Engineer: The target is a bacterial ASCH domain-containing protein.

Target sequence: MVDFEIDKGWDNNMNHLAIMNKKKKFIEMILSGEKTIESRWYVNKISPWNKIRKGETVWFKDSGEKVTAKAKVSNVIQFDNLTPSKILEILKLYGKEIGFKEDKYEEWIKSCSNKHYCILVFLSNPKSVEPFEIDKTGFGISSAWISIENINKLRK

Starting minibinder: QLSESDIKFNRQIAIAAVAKAKGLSNDEIIELFNMKEKMSAEKFREALEKMKNAKTFEEMKKIAEEVAQ

In silico complex, binder last:
């Protein structure tokens, strides 16, 4: 008989849903191994600041689409008090693994003029998953990142 | 004057630049960040210079561990 298992992530307490810009094709880059770092840049200290740890699972979806991939958090680096020069140094070291093109660094730095916090989430073991829809009811419309103990609570 | 956050940032970037030039993986580089945050600038420069001269990740890790206390 066909046994349908709902993918529950790895053996850790927290799961994270990362919502991606579809136009950037970052999920394809994650699955190919070209992108091994997911970066998030914030005006203020908001989730997942200080709340994402090694061993946890990140689930990926493009905006308006189903969840199609997951990866394990292998490490996390957080930066605060960002300035344009700090952002440039981060991009020089990590920009390729984040999936940014070097000729776009100046544009990115300008777009981050009011961003003071960066989280680099290092990814391992990227995998495609059986696509599923997300119900974000109760999690706020502005969030592009949701942390939750059980990803299945978000399933439609 | 530099904040504690600025000092930590500068030190992480310096370690990462040295370690990447030696071909270390990101996981190995992050292990080197365990250096004592409040060490003096002079002690940090000495540690960084030792890391520049080190031949292996294990040598660099030992340098970082010596100053973690």
């Amino acid at each position: 008989m066909v046994d349908f298992e709902i993918d529950k992530g790895w053996d850790n307490n927290m799961n994270h849903l990362a919502i991606m810009n579809k136009k950037k094709k970052f999920i394809e880059m994650i699955l190919s191994g070209e992108k091994t770092i997911e970066s998030r840049w914030y005006v203020n200290k908001i989730s997942p600041w200080n709340k994402i740890r090694k061993g946890e699972t990140v689930w990926f979806k493009d905006s308006g689409e189903k969840v199609t991939a997951k990866a394990k958090v292998s490490n996390v680096i957080q930066f605060d008090n960002l300035t344009p020069s700090k952002i440039l140094e981060i991009l020089k070291l990590y920009g390729k693994e984040i999936g940014f093109k070097e000729d776009k660094y100046e544009e990115w730095i300008k777009s981050c003029s009011n961003k003071h916090y960066c989280i680099l989430v290092f990814l391992s073991n990227p995998k495609s998953v059986e696509p599923f829809e997300i119900d974000k009811t109760g999690f706020g419309i502005s969030s592009a990142w949701i942390s939750i103990e059980n990803i299945n609570k978000l399933r439609k | 004057q530099l904040s504690e956050s600025d000092i930590k940032f500068n030190r992480q970037i310096a370690i990462a630049a040295v370690a990447k030039a030696k071909g270390l993986s990101n996981d190995e580089i992050i292990e080197l960040f365990n250096m004592k945050e409040k060490m003096s600038a002079e002690k940090f420069r000495e540690a960084l210079e030792k890391m520049k001269n080190a031949k292996t990740f294990e040598e660099m890790k030992k340098i970082a561990e010596e100053v973690a206390q």

Analyst: Every structure and binding outcome here is a computed prediction, with nothing measured in an assay.

Engineer: The first candidate changes the binder's F to I at position 9, I to T at 13 and I to V at 30. Should it bind worse?

Analyst: Yes, it is predicted to bind far worse, so the start remains the parent sequence. In helix 1, F9 rests against target F79, K86, E89 and I90, and I13 against target E89 and L93. In helix 2, I30 meets target N75, I77 and F122. The candidate cannot be placed reliably on the target. Shrinking these side chains probably removes needed hydrophobic surface, though no single substitution can be blamed.

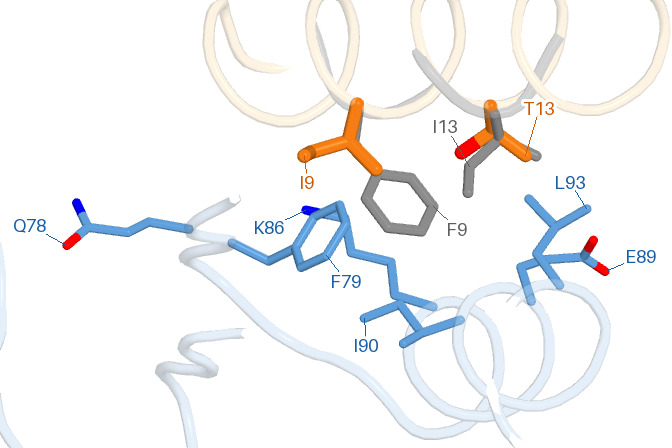
F to I at 9 and I to T at 13, overlaid on the earlier pose, with old side chains gray, new ones orange and target F79, K86, E89, I90 and L93 blue. The close-ups each come from a single predicted structure, whose polar contacts are dashed; the text follows the consensus of the predictions, so the two can differ.

Engineer: After E to K at position 37, does binding go down?

Analyst: No, predicted binding stays level, and the parent sequence stands. Neither side chain at this loop position holds a contact with the target, which may be why reversing the charge matters little.

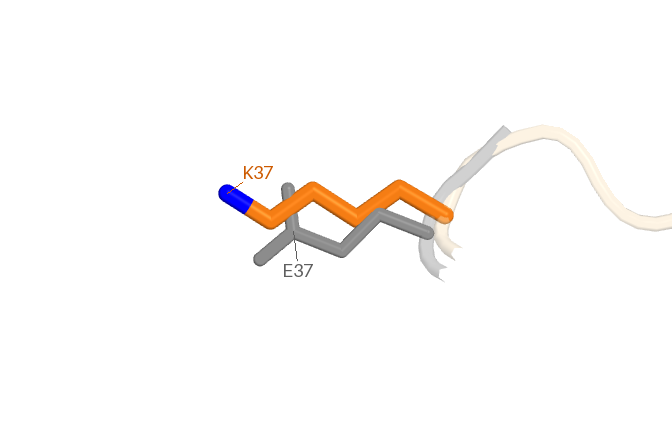
E to K at 37, with no target residue nearby.

Engineer: Does A to P at position 41 improve binding?

Analyst: Yes, in the prediction, and P41 joins the parent sequence. This helix 3 position has no stable target contact before or after, so the contacts do not explain the gain.

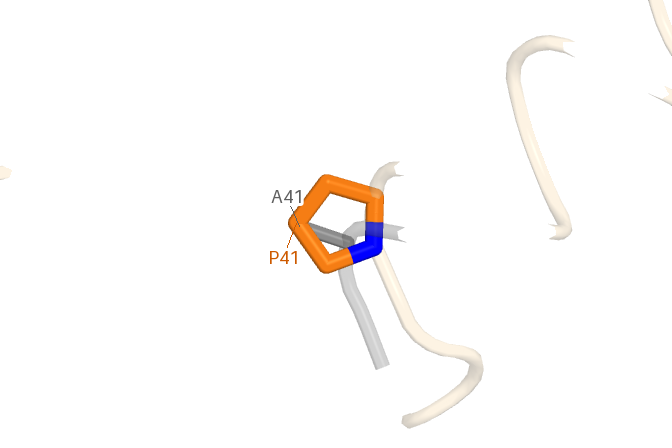
A to P at 41, with no target residue in range.

Engineer: After D to N at position 27, how well does it bind?

Analyst: Less well, by prediction, so D27 stays. Both side chains hydrogen-bond from helix 2 to S74 and N75 on a target strand. A negative charge is removed, but the unchanged contacts leave the drop unexplained.

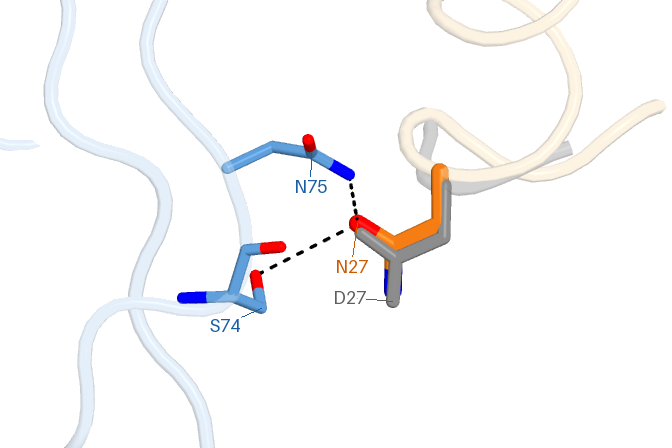
D to N at 27, beside target S74 and N75.

Engineer: Should N to V at position 26 bind worse than the parent sequence?

Analyst: Yes, it is modelled as worse and is dropped. N26 in helix 2 hydrogen-bonds to target E97 and lies against target F122. Valine's side chain cannot hydrogen-bond, and it meets target I77 instead. Elsewhere, binder S5 trades its hydrogen bonds to target D80 and N81 for packing against N81, and binder K20 leaves target Y94. Binder K8 gains a salt bridge to target D80, and binder Q12 a hydrogen bond to the backbone of target Q78, apparently without making up the loss.

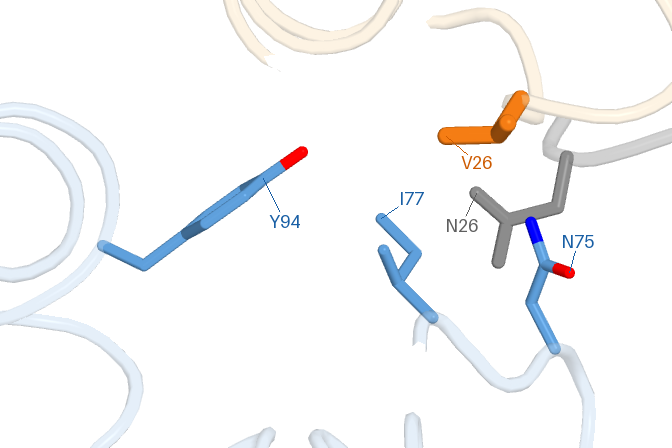
N to V at 26, with the old binder overlaid on the new pose, near target N75, I77 and Y94.

Engineer: With A to P at position 21, does binding fall?

Analyst: No, predicted binding rises, and P21 is carried forward. Neither residue at this helix 1 position steadily touches the target, but binder A16 now rests on target L93, while binder K20 loses contact with target Y94. Proline restricts the backbone and may adjust how the helix sits.

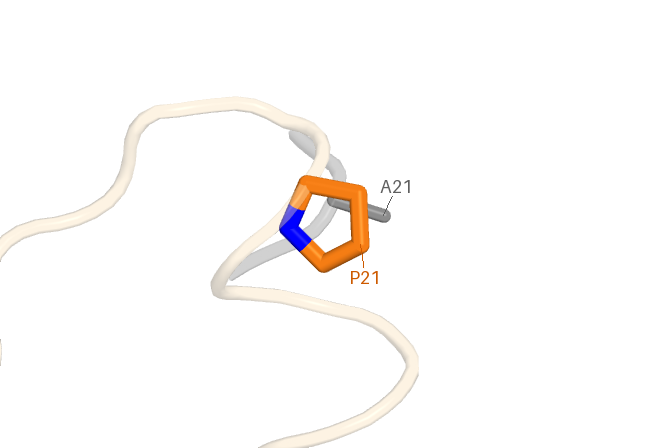
A to P at 21, with no target residue close by.

Engineer: Does N to K at position 53 help binding?

Analyst: No, it is computed to be roughly neutral, so N53 stays. Neither residue engages the target from this spot in helix 3.

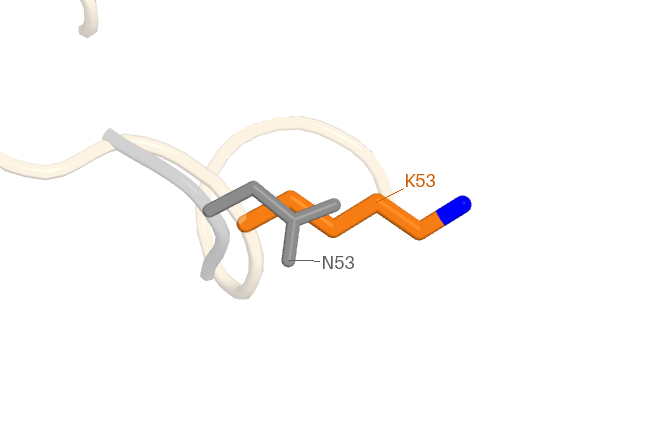
N to K at 53, with no target residue nearby.

Engineer: How well does it bind after I to L at position 13?

Analyst: It is expected to bind less well, so I13 stays. Both residues pack against target E89 and L93. Since they are equal in size and both hydrophobic, isoleucine's branching may simply fit this target helix better.

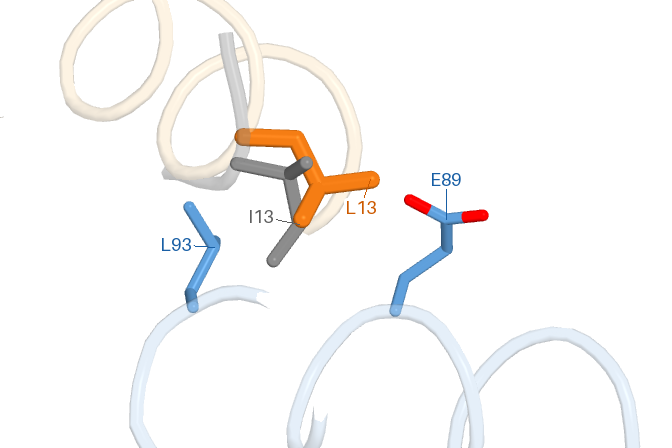
I to L at 13, against target E89 and L93.

Engineer: Should a candidate with P to A at position 21, K to A at 36 and E to K at 42 bind worse?

Analyst: Yes, the prediction is worse, and none is kept. These positions, one in each helix, make no lasting target contacts in either version. Yet binder A16 loses target L93, and binder I30 loses target F122. The A16 contact arrives with P21 and leaves with it, making the reversal a plausible cause, though the other substitutions may contribute.

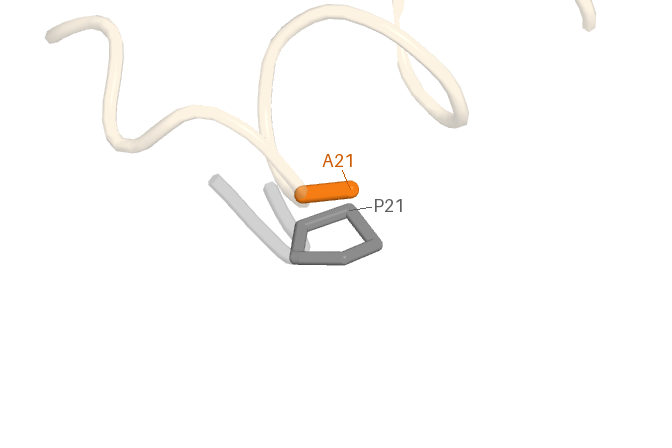
P to A at 21, with no target residue in range.

Engineer: After L to V at position 24, D to N at 27 and K to G at 38, does binding go down?

Analyst: No, modelled binding goes up, and all three enter the parent sequence. Loop positions 24 and 38 have no steady partner on the target before or after. Position 27 keeps its hydrogen bond to target N75 and loses the one to S74, so the contacts do not account for the gain. Because N27 alone is unfavorable in an earlier parent sequence, the loop changes may outweigh it or alter its setting.

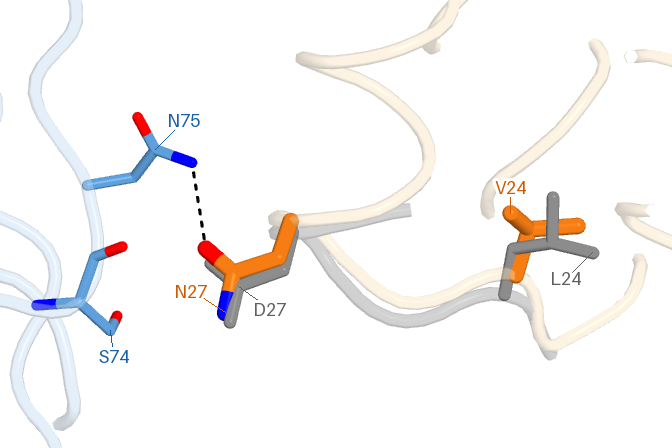
D to N at 27 and L to V at 24, with target S74 and N75.

Engineer: Does F to W at position 33 improve binding?

Analyst: No, it makes predicted binding far worse, so F33 stays. From helix 2, phenylalanine only grazes target I77 and Y94, while tryptophan packs against I77. The larger ring may be hard to accommodate, despite its closer contact.

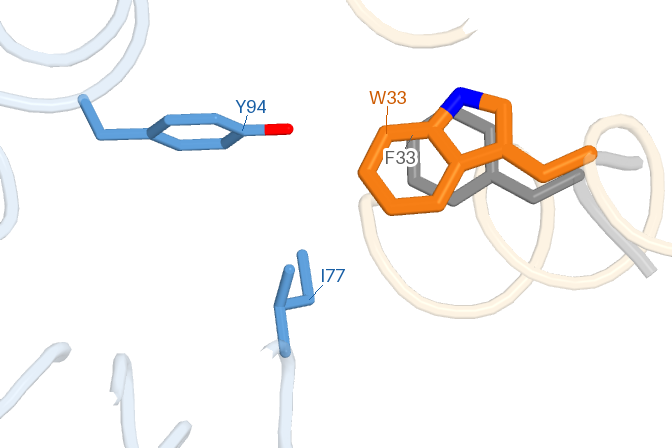
F to W at 33, near target I77 and Y94.

Engineer: How well does the current parent sequence bind with E to K at position 37?

Analyst: About as well as before, by prediction, so E37 remains. Again, neither charge gives this loop residue a stable target contact.

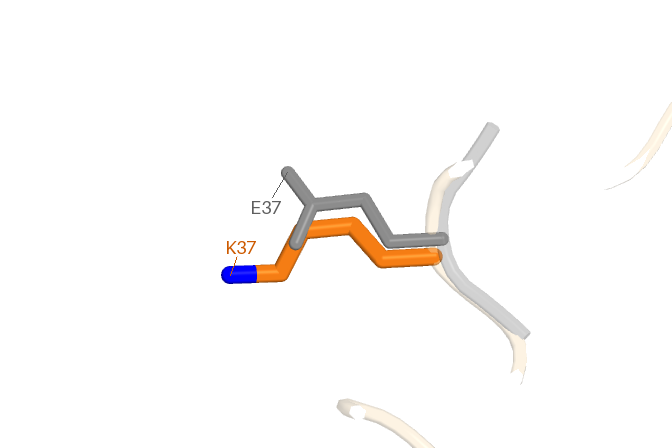
E to K at 37, with no target residue close by.

Engineer: Should A to M at position 17 weaken binding?

Analyst: No, it is modelled as about the same and is not adopted. Alanine in helix 1 just brushes target L93, and the longer methionine does no more.

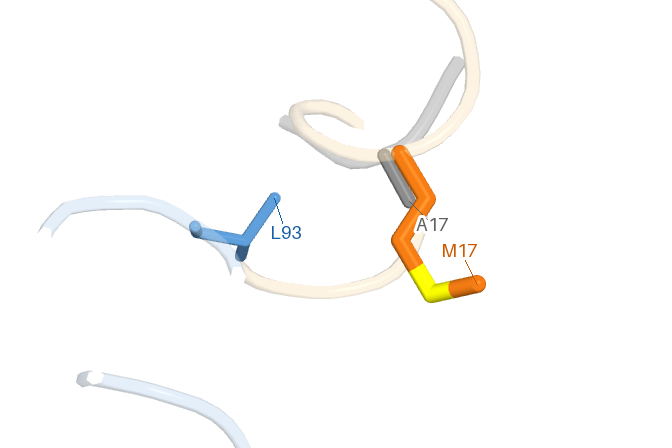
A to M at 17, beside target L93.

Engineer: Does binding drop with F to Y at position 33, N to D at 34 and R to E at 45?

Analyst: No, computed binding holds level, and the parent sequence is unchanged. Y33 gives up phenylalanine's faint contacts with target I77 and Y94. Position 34 in helix 2 and position 45 in helix 3 hold no target contact either way. Those faint contacts seem dispensable, at least in this combination, which fits bulk being tryptophan's problem.

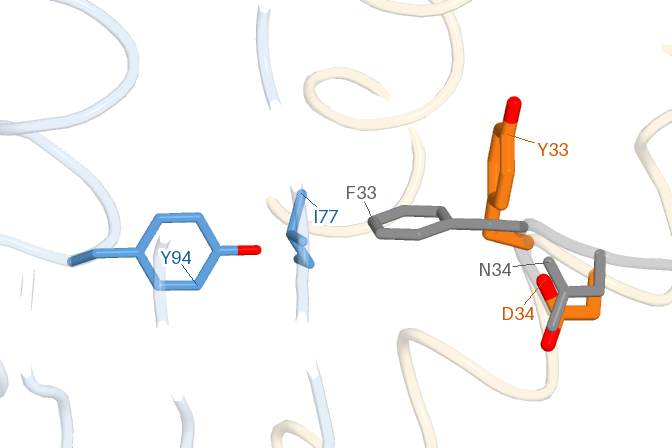
F to Y at 33 and N to D at 34, with target I77 and Y94.

Engineer: Does I to Y at position 13 strengthen binding?

Analyst: No, it is predicted to be far worse, and I13 is retained. Tyrosine still lies against target E89 and L93, so the partners alone do not explain it. Together with leucine, it suggests a site sensitive to shape, where a large aromatic ring fits especially poorly.

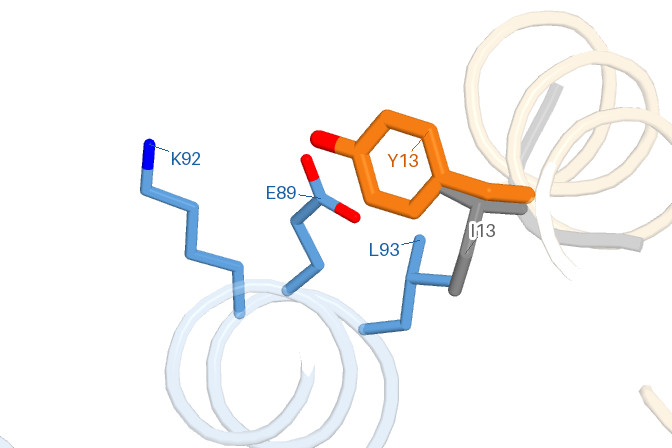
I to Y at 13, near target E89, K92 and L93.

Engineer: After A to V at position 16, how well does it bind?

Analyst: Less well in the prediction, so A16 stays. Alanine in helix 1 rests on target L93. Valine reaches both L93 and Y94, but binder K20 loses its own packing against L93. The branched side chain may crowd its neighbor, and valine also suits a helix less well.

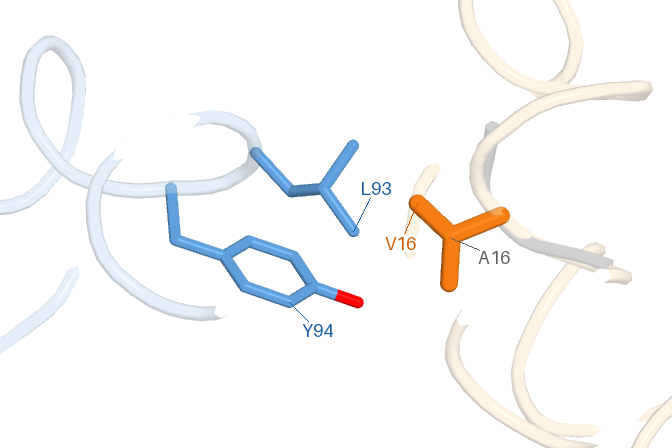
A to V at 16, against target L93 and Y94.

Engineer: Should K to V at position 36 bind worse than the parent sequence?

Analyst: No, it is expected to bind about the same, and K36 stays. Neither side chain at this helix 2 position keeps in touch with the target.

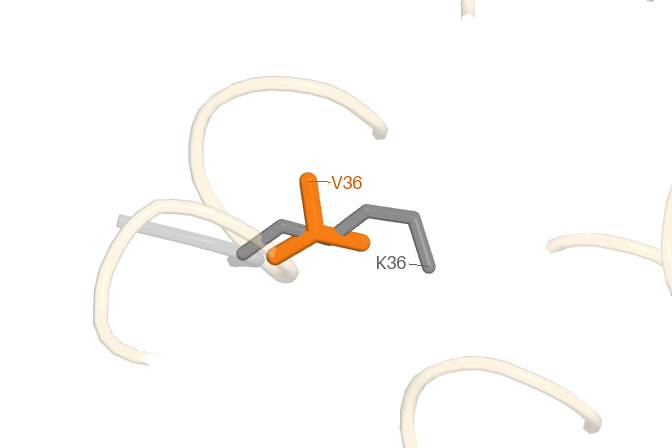
K to V at 36, with no target residue nearby.

Engineer: Which design is best overall?

Analyst: The one with A to P at positions 21 and 41, L to V at 24, D to N at 27 and K to G at 38. It is predicted to bind far better than the start, with a confidently modelled interface.

Final sequence: QLSESDIKFNRQIAIAAVAKPKGVSNNEIIELFNMKEGMSPEKFREALEKMKNAKTFEEMKKIAEEVAQ

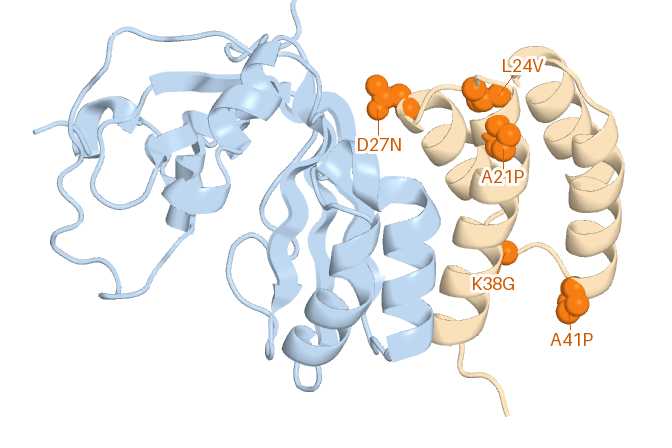
The whole final complex, with the target pale blue, the binder pale orange and side chains that differ from the start as orange spheres.

Engineer: What does this target want from a binder?

Analyst: The predictions favor a closely fitted hydrophobic center. The binder's aromatic F9 covers target F79, K86, E89 and I90, its I13 meets target E89 and L93, its small A16 rests on target L93, and its I30 covers target N75, I77 and F122.

Around that, they favor polar partners: binder S5 for target D80 and N81, acidic D6 for target K86, basic K20 and the N26 amide for target E97, and a hydrogen-bonding residue at 27 for target N75.

They disfavor shrinking binder positions 9, 13 and 30 together, leucine or tyrosine at 13, valine at 16 or 26, and tryptophan at 33. The predicted gains come with prolines at 21 and 41, outside the direct contacts, and with the substitutions at 24, 27 and 38 as a set. That favors preserving the central side chains while varying the scaffold that positions them.